# Editing an antibody against a WGR domain-containing protein

The target is a WGR domain-containing protein from Alcaligenaceae.

Target sequence: METRTVNGFRVRCAVAADGDRKYRVQVWTRKIGVNAPEKCWTMAGARTFNSQDEAERNCRQLFQGIRGVRYNGEPEYSHN

Starting antibody Fv, numbered sequentially along each chain: VH: QVQLQESGPGLVKPSQTLSLTCSFSGFSLSTSLMGVGWIRQPSGKGLEWLAYIWYDDDKSYNPSLKSRLTISKDTSKNQVSLKITSVTAADTAVYFCARNDDDLFDYWGQGTLVTVSS VL: DIQMTQSTSSLSASVGDRVTITCRASQRINSLVAWYQQKPGKAVKLLIYSANKLQSGVPSRFSGSGSGTDYTLTISSLQQEDFATYFCQQFFETPWTFGQGTKLEIK

Co-folded model of the target and the binder:
């Protein structure tokens, strides 16, 4: 998966198991330079996927849509 | 003690693929929050970041070169590789690998010169 | 992309001088800047990170300061071994970018 640095945060998108053969997309952000823990963010209305491949495709699309990160670490998405 | 060393072909013909290997010791890419990146310096020019790879296989590429770059790792061998396809004279540079610790390049190799020439 | 500008490409000084090297970012970068020393044929050395934090093993005559878009590296008393090229790098956003470098020459 890809990672970027956005507005002083390291950003990554990951696929996590959400039950038996179910998958959820997560965005993780970490503030750089202050030894901060990672924070996990789930998009409002996010769904569970029945296929890891489908979840990974959604993860890449979501990641490419990140345009900024707010002061609290919350990712900002394009056209939302 | 952290050490990194680049190895490369020295001379590459235009249109070929440039392959570089970073061999390192004193740390492992099985360790959380560790990575290795590649930076180059063309003669008489500044430094240009190319790519890095994280311990969990997450990757980042310079967008201006992304279509030509492939970074990979072999954790058991303590090696990271970079390939650059379709090289031209503009790819002539000294190539460095460096450890990335929490987004910071804290240890660098000595660099290896690659010349693209007919 | 964030551009890092070192307006001085070359600087001459004598041993014992106080030297200041400047770097300007094209936008605010929240002090997420590193300074490096490069000597020909040697591994690049990290000196300063996060604008003002001294890397382990670096002599205390090196210091960093600045905020917003303007950052400086200072060598309080120049030594013979400090003859090198110095450059800044932002790590606020990818692609990570470097200043063009300032070559420090001894008179």
């Amino acid at each position: 998966m890809e990672t970027r640095t956005v507005n002083g945060f390291r950003v990554r998108c990951a696929v996590a198991a959400d039950g038996d053969r179910k998958y959820r997309v997560q965005v993780w952000t970490r503030k750089i330079g202050v030894n901060a823990p990672e924070k996990c963010w789930t998009m409002a209305g996010a769904r569970t996927f029945n296929s890891q491949d489908e979840a990974e495709r959604n993860c890449r699309q979501l990641f490419q849509g990140i345009r900024g990160v707010r002061y609290n670490g919350e990712p900002e998405y394009s056209h939302n | 003690q952290v050490q990194l060393q680049e190895s490369g072909p020295g001379l590459v013909k235009p249109s070929q693929t440039l392959s570089l290997t970073c061999s390192f010791s004193g740390f492992s890419l099985s360790t959380s929050l560790m990575g290795v990146g590649w930076i180059r310096q063309p003669s008489g020019k500044g430094l240009e970041w190319l790519a890095y790879i994280w311990y969990d296989d997450d990757k980042s590429y310079n967008p201006s070169l992304k279509s030509r770059l492939t970074i990979s790792k072999d954790t058991s061998k303590n090696q990271v590789s970079l390939k650059i396809t379709s090289v031209t004279a503009a790819d002539t540079a000294v190539y460095f690998c460096a450890r990335n610790d929490d987004d910071l390049f804290d240890y660098w190799g000595q660099g290896t010169l690659v010349t693209v020439s007919s | 992309d964030i551009q890092m500008t070192q307006s001085t490409s070359s600087l001459s000084a004598s041993v014992g001088d106080r030297v200041t090297i400047t770097c300007r970012a094209s936008q605010r970068i929240n002090s997420l800047v590193a300074w490096y020393q490069q000597k020909p044929g040697k591994a690049v050395k990290l000196l300063i990170y996060s604008a003002n934090k001294l890397q382990s093993g670096v002599p205390s005559r090196f210091s960093g300061s600045g905020s917003g878009t303007d950052y400086t590296l200072t060598i309080s008393s120049l030594q013979q071994e400090d003859f090198a090229t110095y450059f800044c790098q932002q790590f606020f956003e990818t692609p990570w970018t470097f200043g063009q470098g300032t070559k420090l020459e001894i008179k």

All structures and binding outcomes here are computed predictions, not measurements.

## The light CDR3 and its heavy-chain neighbors

The starting antibody is our first reference, the design to beat, and the first edits to it are heavy L33H and light E93P/T94V. Heavy L33 rests against target R30, light E93 grazes target residues T5 to N7, and light T94 hydrogen-bonds to the backbone of target T5. Predicted affinity is far lower. No reliable pose emerges, so contacts cannot tell us why.

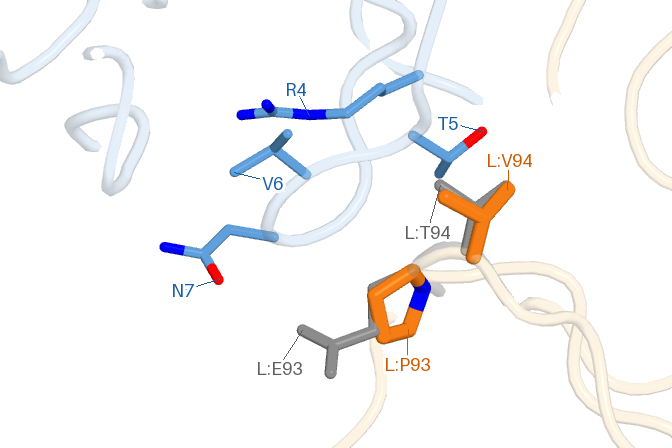
Light E93P/T94V laid onto the reference pose near target R4 to N7, with old side chains gray, new ones orange and target residues blue. Each close-up shows one of several predicted models, with close polar atoms joined by dashes; the text follows the consensus of the predictions, so the two can differ.

Heavy Y52A/S60H comes with light F92S. Heavy Y52 lies against target T3 and R10, heavy S60 bonds to the target backbone at T3, and light F92 covers target N7 and G8. This design ranks far worse. It cannot be placed with confidence, perhaps because so much aromatic surface is gone.

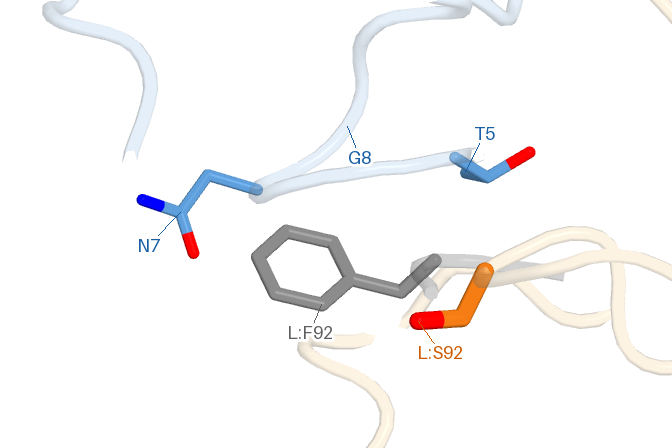
Light F92S beside target T5, N7 and G8.

Next, heavy D103Y joins light F92V/T94N. The aspartate forms a salt bridge with target R10 and touches I32, while the light residues hold the target backbone at G8 and T5. The edits are expected to reduce affinity sharply. With no dependable pose, the loss of the charge facing R10 is only a possible cause.

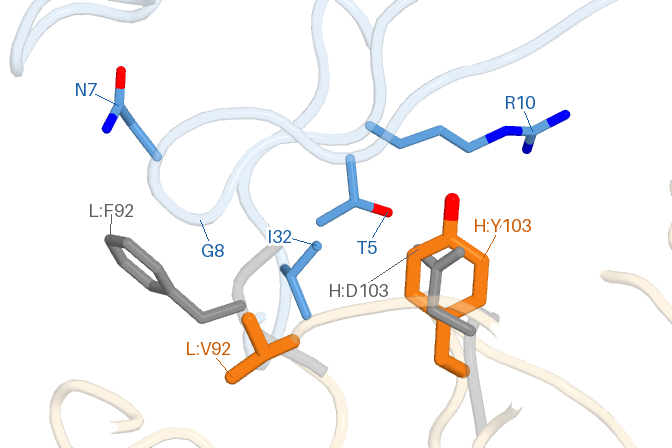
Heavy D103Y and light F92V among target T5, N7, G8, R10 and I32.

Heavy W54D and light E93N replace a tryptophan lying on target R10 and a glutamate with little contact. Predicted affinity is higher, and this design becomes the reference. Light N93 hydrogen-bonds to the backbone of target N7, while heavy D54 hardly reaches R10. Heavy D102 and D103 gain hydrogen bonds to the target's G33 backbone and T5, respectively. The added polar contacts may outweigh the lost packing, though neither edit is tested alone.

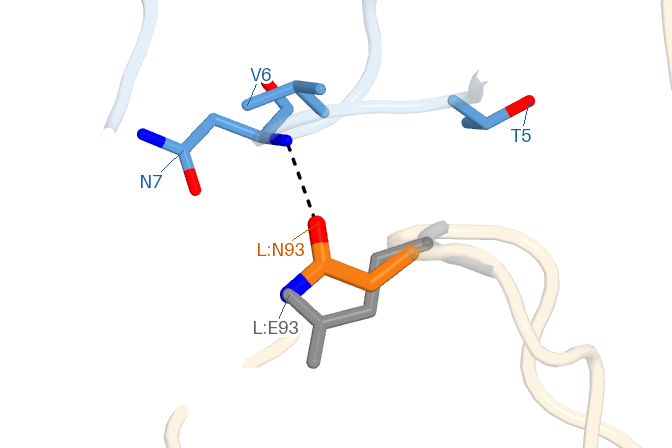
Light E93N next to target T5, V6 and N7.

On that background, heavy D103Y is paired with light N93Q/T94G. Heavy D103 contacts target T5, R10 and I32, and the light residues bond to the target backbone at N7 and T5. The result ranks much worse. Its pose is too uncertain to explain the drop.

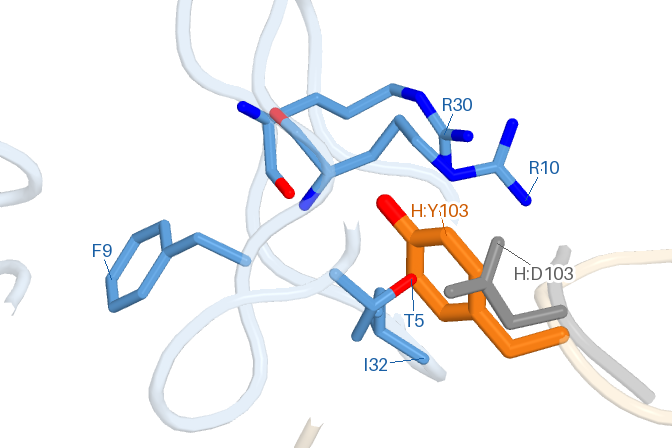
Heavy D103Y laid onto the reference pose near target T5, R10, R30 and I32.

## The heavy loops and the target's arginines

Heavy S32R/D101Y and light W96F alter residues that do little at the interface. Neither heavy residue has a steady target contact, and the tryptophan only brushes target T5 and R10. The combination is expected to enhance affinity greatly and becomes the reference.

Heavy R32 hydrogen-bonds to target N35 and the A36 backbone, despite sitting near the like-charged R30. Light F96 settles against target T5, and heavy D54 now forms a salt bridge with target R10. Heavy Y101 makes no lasting contact. A wider grip on the target loop around N35 plausibly contributes.

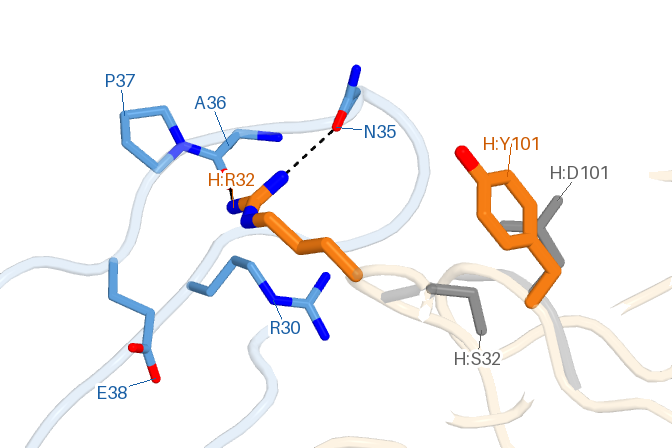
Heavy S32R/D101Y near target R30 and N35 to E38, with the old binder laid onto the new pose.

Heavy R32S/D54Y/D103A changes the arginine holding that loop and the aspartates paired with target R10. Predicted affinity is lower. Heavy S32 lets go of the loop, heavy Y54 leans on target T3 and R10, and heavy A103 touches only target I32. Packing seems a poor substitute for the polar contacts.

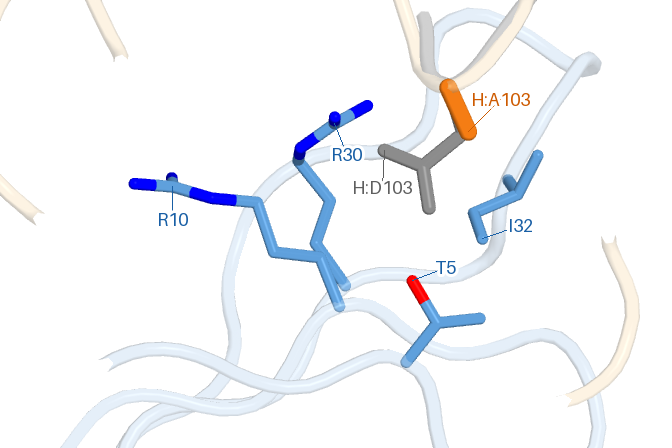
Heavy D103A with target T5, R10, R30 and I32.

Heavy K59Y/D103Y and light F92Y introduce tyrosines. Heavy K59 pairs its backbone with target M1 and T3, heavy D103 bridges to target R10, and light F92 sits over target N7 and G8. The design ranks worse. Heavy Y59 adds packing on target M1 and E2, and light Y92 adds a bond to target N7. Heavy Y103 meets target I32 and G33 but offers R10 no charge, which may cost more than the rest gains.

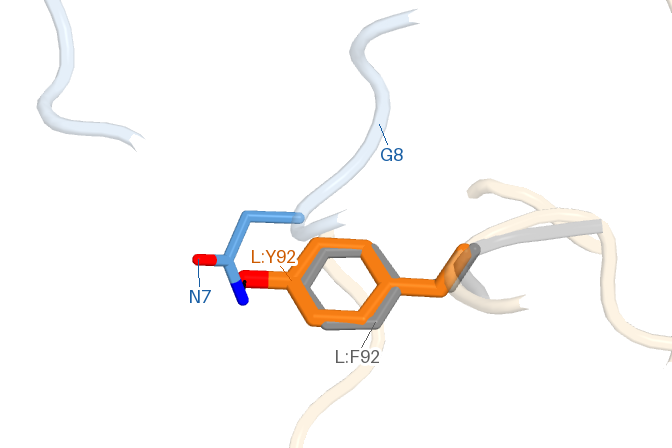
Light F92Y against target N7 and G8.

Heavy K59N/S60H edits neighbors that both bond to the backbone of target T3. Predicted affinity is much lower. Those bonds survive, and heavy H60 adds hydrogen bonds to target T3 and R10. However, heavy Y52 loses its packing on target T3, as does heavy D102 on target I32. The larger histidine may shift the interface, but the contacts do not clearly explain so large a drop.

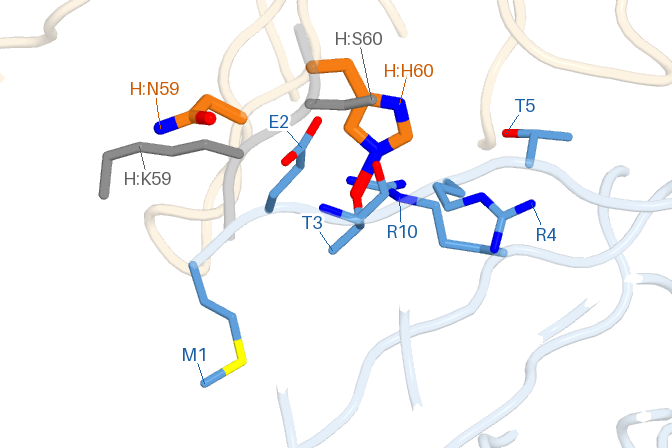
Heavy K59N/S60H along target M1 to T5 and R10.

In heavy S60N/D102E/D103I, the serine beside target T3 changes along with the acidic pair in the heavy CDR3. Heavy D102 bridges to target R30 and bonds to the backbone of G33, V34 and N35, while heavy D103 bridges to target R10. A large reduction in affinity is expected. Heavy E102 keeps its salt bridge but loses the backbone bonds, and heavy I103 retains only packing on target I32. Side-chain length appears to matter here alongside charge.

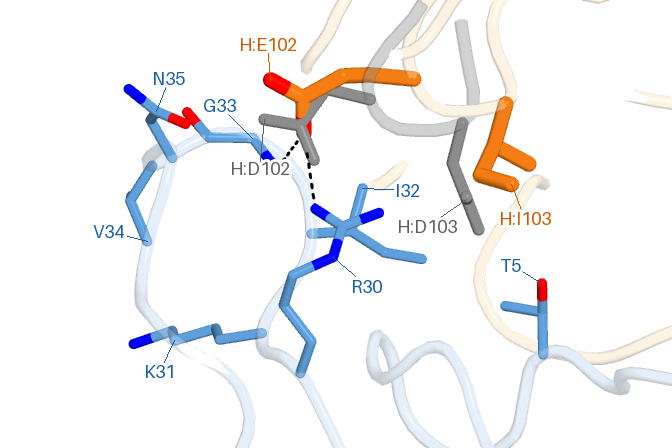
Heavy D102E/D103I facing target T5 and R30 to N35.

## Around target I32 and the first strand

Light L32N/F91Q puts amides in place of hydrophobic side chains that rest on target I32. It ranks worse than the reference. Both new residues make only glancing contact, suggesting that the isoleucine is better served by nonpolar partners.

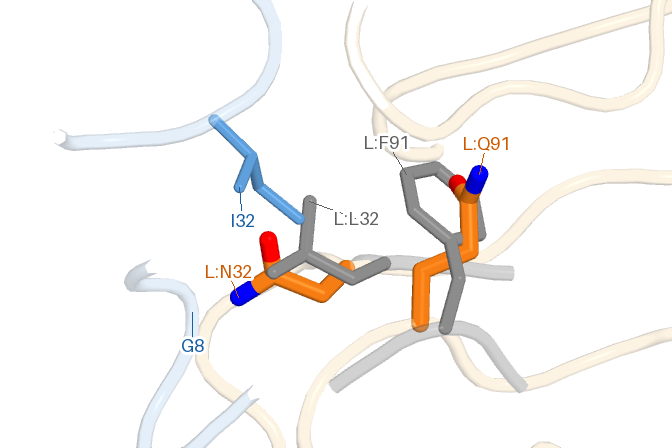
Light L32N/F91Q near target G8 and I32.

Heavy K59I and light T94E change residues that pair with the target's first strand, the lysine at M1 and T3 and the threonine at T5. Predicted affinity is far lower. The backbone bonds persist, and light E94 forms a salt bridge with target R10, but heavy Y52 and D54 lose their polar links to that arginine. The new acid may be competing for a residue that already has partners.

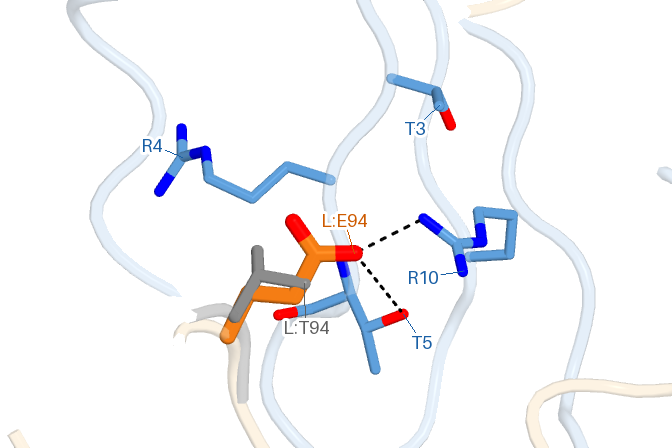
Light T94E with target T3, R4, T5 and R10.

Heavy D54G/D103L with light F96W replaces the aspartates bridging target R10 and the ring on target T5. This design is expected to reduce affinity greatly. Heavy G54 loses steady contact, heavy L103 only rests against target R10 and I32, and light W96 skims target T5. Heavy D56 picks up a salt bridge with target R10, apparently without making up the loss.

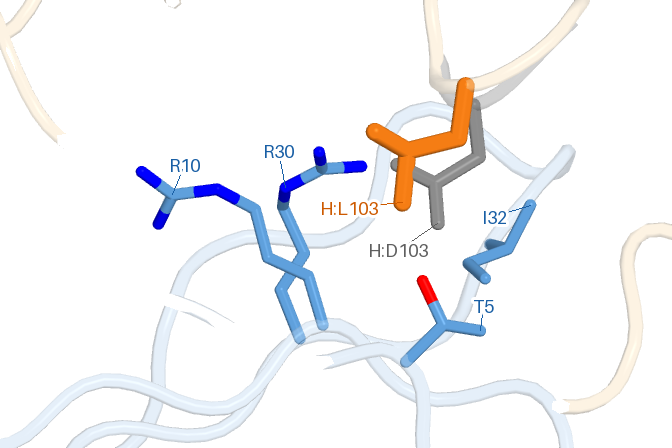
Heavy D103L among target T5, R10, R30 and I32.

Heavy K59D accompanies light F91Y/F96L. The lysine pairs its backbone with target M1 and T3, and the phenylalanines touch target I32 and T5, respectively. This design ranks better and takes over as the reference.

Heavy D59 keeps the backbone pairing, light Y91 stays on target I32, and light L96 has no steady contact. Heavy D57 gains a backbone bond to target M1, while heavy D103 trades its bond to target T5 for a salt bridge with R30. Since the edited residues add no contacts, the benefit is probably indirect.

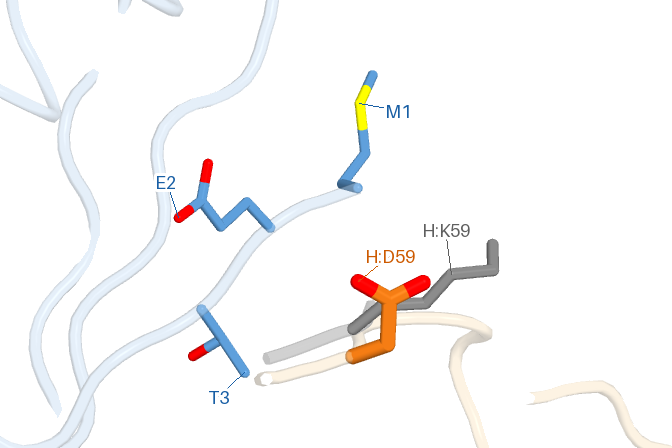
Heavy K59D beside target M1, E2 and T3.

## The heavy CDR2 and CDR3

Heavy D54Y/D59K and light F92S alter the salt bridge to target R10, the residue paired with target M1 and T3, and the ring over target N7 and G8. Predicted affinity is lower. Heavy Y54 hydrogen-bonds to R10 without a charge, light S92 keeps its backbone bonds without the packing, and heavy D57 releases target M1. Any of these could contribute.

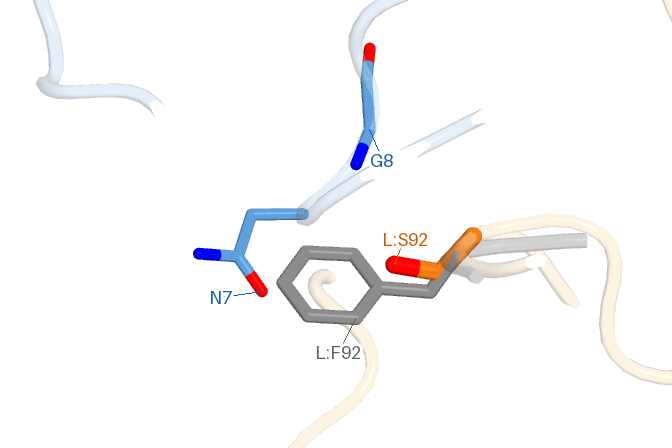
Light F92S at target N7 and G8.

Heavy D56K/D58E/N100D rearranges charge. Heavy D56 and N100 just reach target R12 and R10, respectively, and heavy D58 rests on target T3. The design ranks worse. Each new residue forms a salt bridge, but heavy K56 also lies near target R12, and heavy E58 near target E38. Repulsion between like charges may cancel the gains.

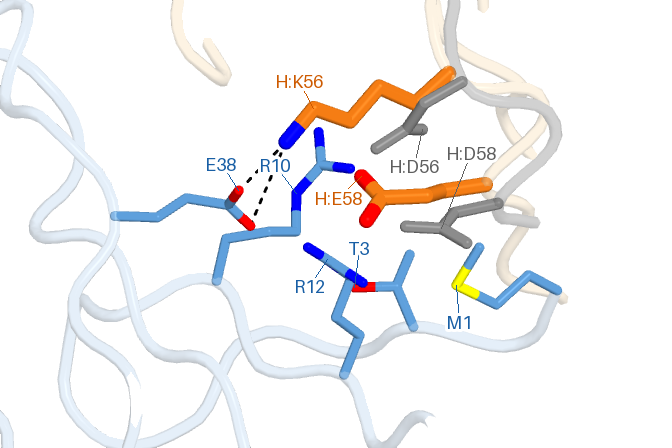
Heavy D56K/D58E near target T3, R10, R12 and E38.

Heavy Y52E/D58W/D102Y replaces the tyrosine on target T3 and R10, the aspartate on T3, and the aspartate holding target R30 and the loop after it. These edits are expected to reduce affinity. Heavy W58 packs broadly and heavy E52 bridges to R10, but heavy D54 and D103 lose that arginine. Heavy Y102 touches target V34 and N35 without the salt bridge or backbone bonds. The new contacts seem worth less than those they displace.

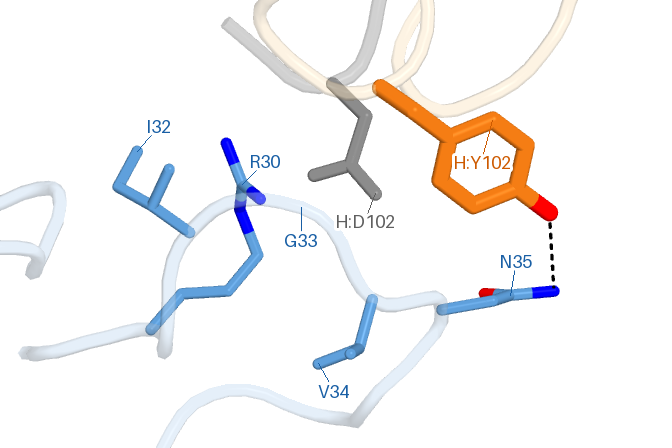
Heavy D102Y beside target R30 and I32 to N35.

Heavy R32E/D59Y/D103E edits the partners of target N35 and A36, of M1 and T3, and of R10 and R30, respectively. It ranks far worse. Heavy E32 has no stable contact, and heavy E103 keeps R10 but loses R30. These losses likely outweigh the packing that heavy Y59 adds on target M1 and E2.

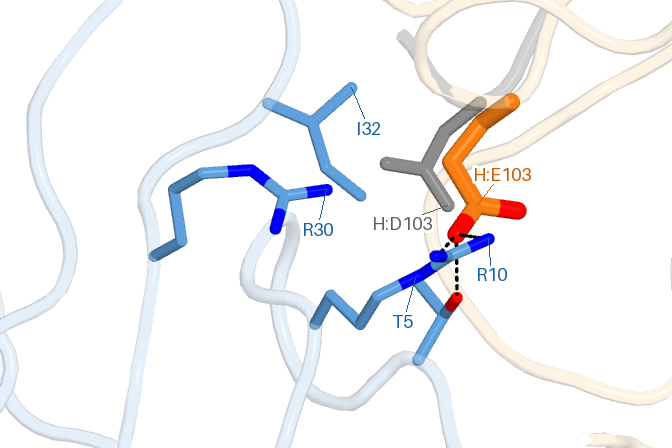
Heavy D103E with target T5, R10, R30 and I32.

## The whole interface

The best design carries heavy S32R/W54D/K59D/D101Y and light F91Y/E93N/W96L, and its predicted affinity is far higher than the starting antibody's.

Final sequence: VH: QVQLQESGPGLVKPSQTLSLTCSFSGFSLSTRLMGVGWIRQPSGKGLEWLAYIDYDDDDSYNPSLKSRLTISKDTSKNQVSLKITSVTAADTAVYFCARNYDDLFDYWGQGTLVTVSS VL: DIQMTQSTSSLSASVGDRVTITCRASQRINSLVAWYQQKPGKAVKLLIYSANKLQSGVPSRFSGSGSGTDYTLTISSLQQEDFATYFCQQYFNTPLTFGQGTKLEIK

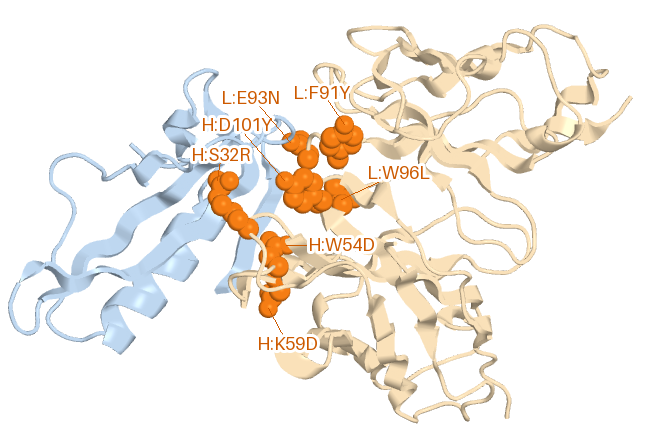
The final complex, with the target pale blue, the binder pale orange and side chains that differ from the start as orange spheres.

The predictions favor short acidic side chains facing the target's arginines: heavy D54 and D103 for R10, and heavy D102 and D103 for R30, with heavy Y52 supporting R10. They also favor hydrogen bonds from heavy R32 and D102 to the target loop from G33 to A36.

Along the target's first strand and the turn after it, heavy D57, D59 and S60 and light F92, N93 and T94 bond to the backbone. The favored design keeps heavy 60 small and light 92 aromatic, and covers target I32 with light L32 and a ring at light 91.

Because edits come in groups, these preferences are inferences. The predictions argue against replacing heavy D102 or D103, even with glutamate, putting amides against target I32, or adding acids that draw target R10 from its existing partners.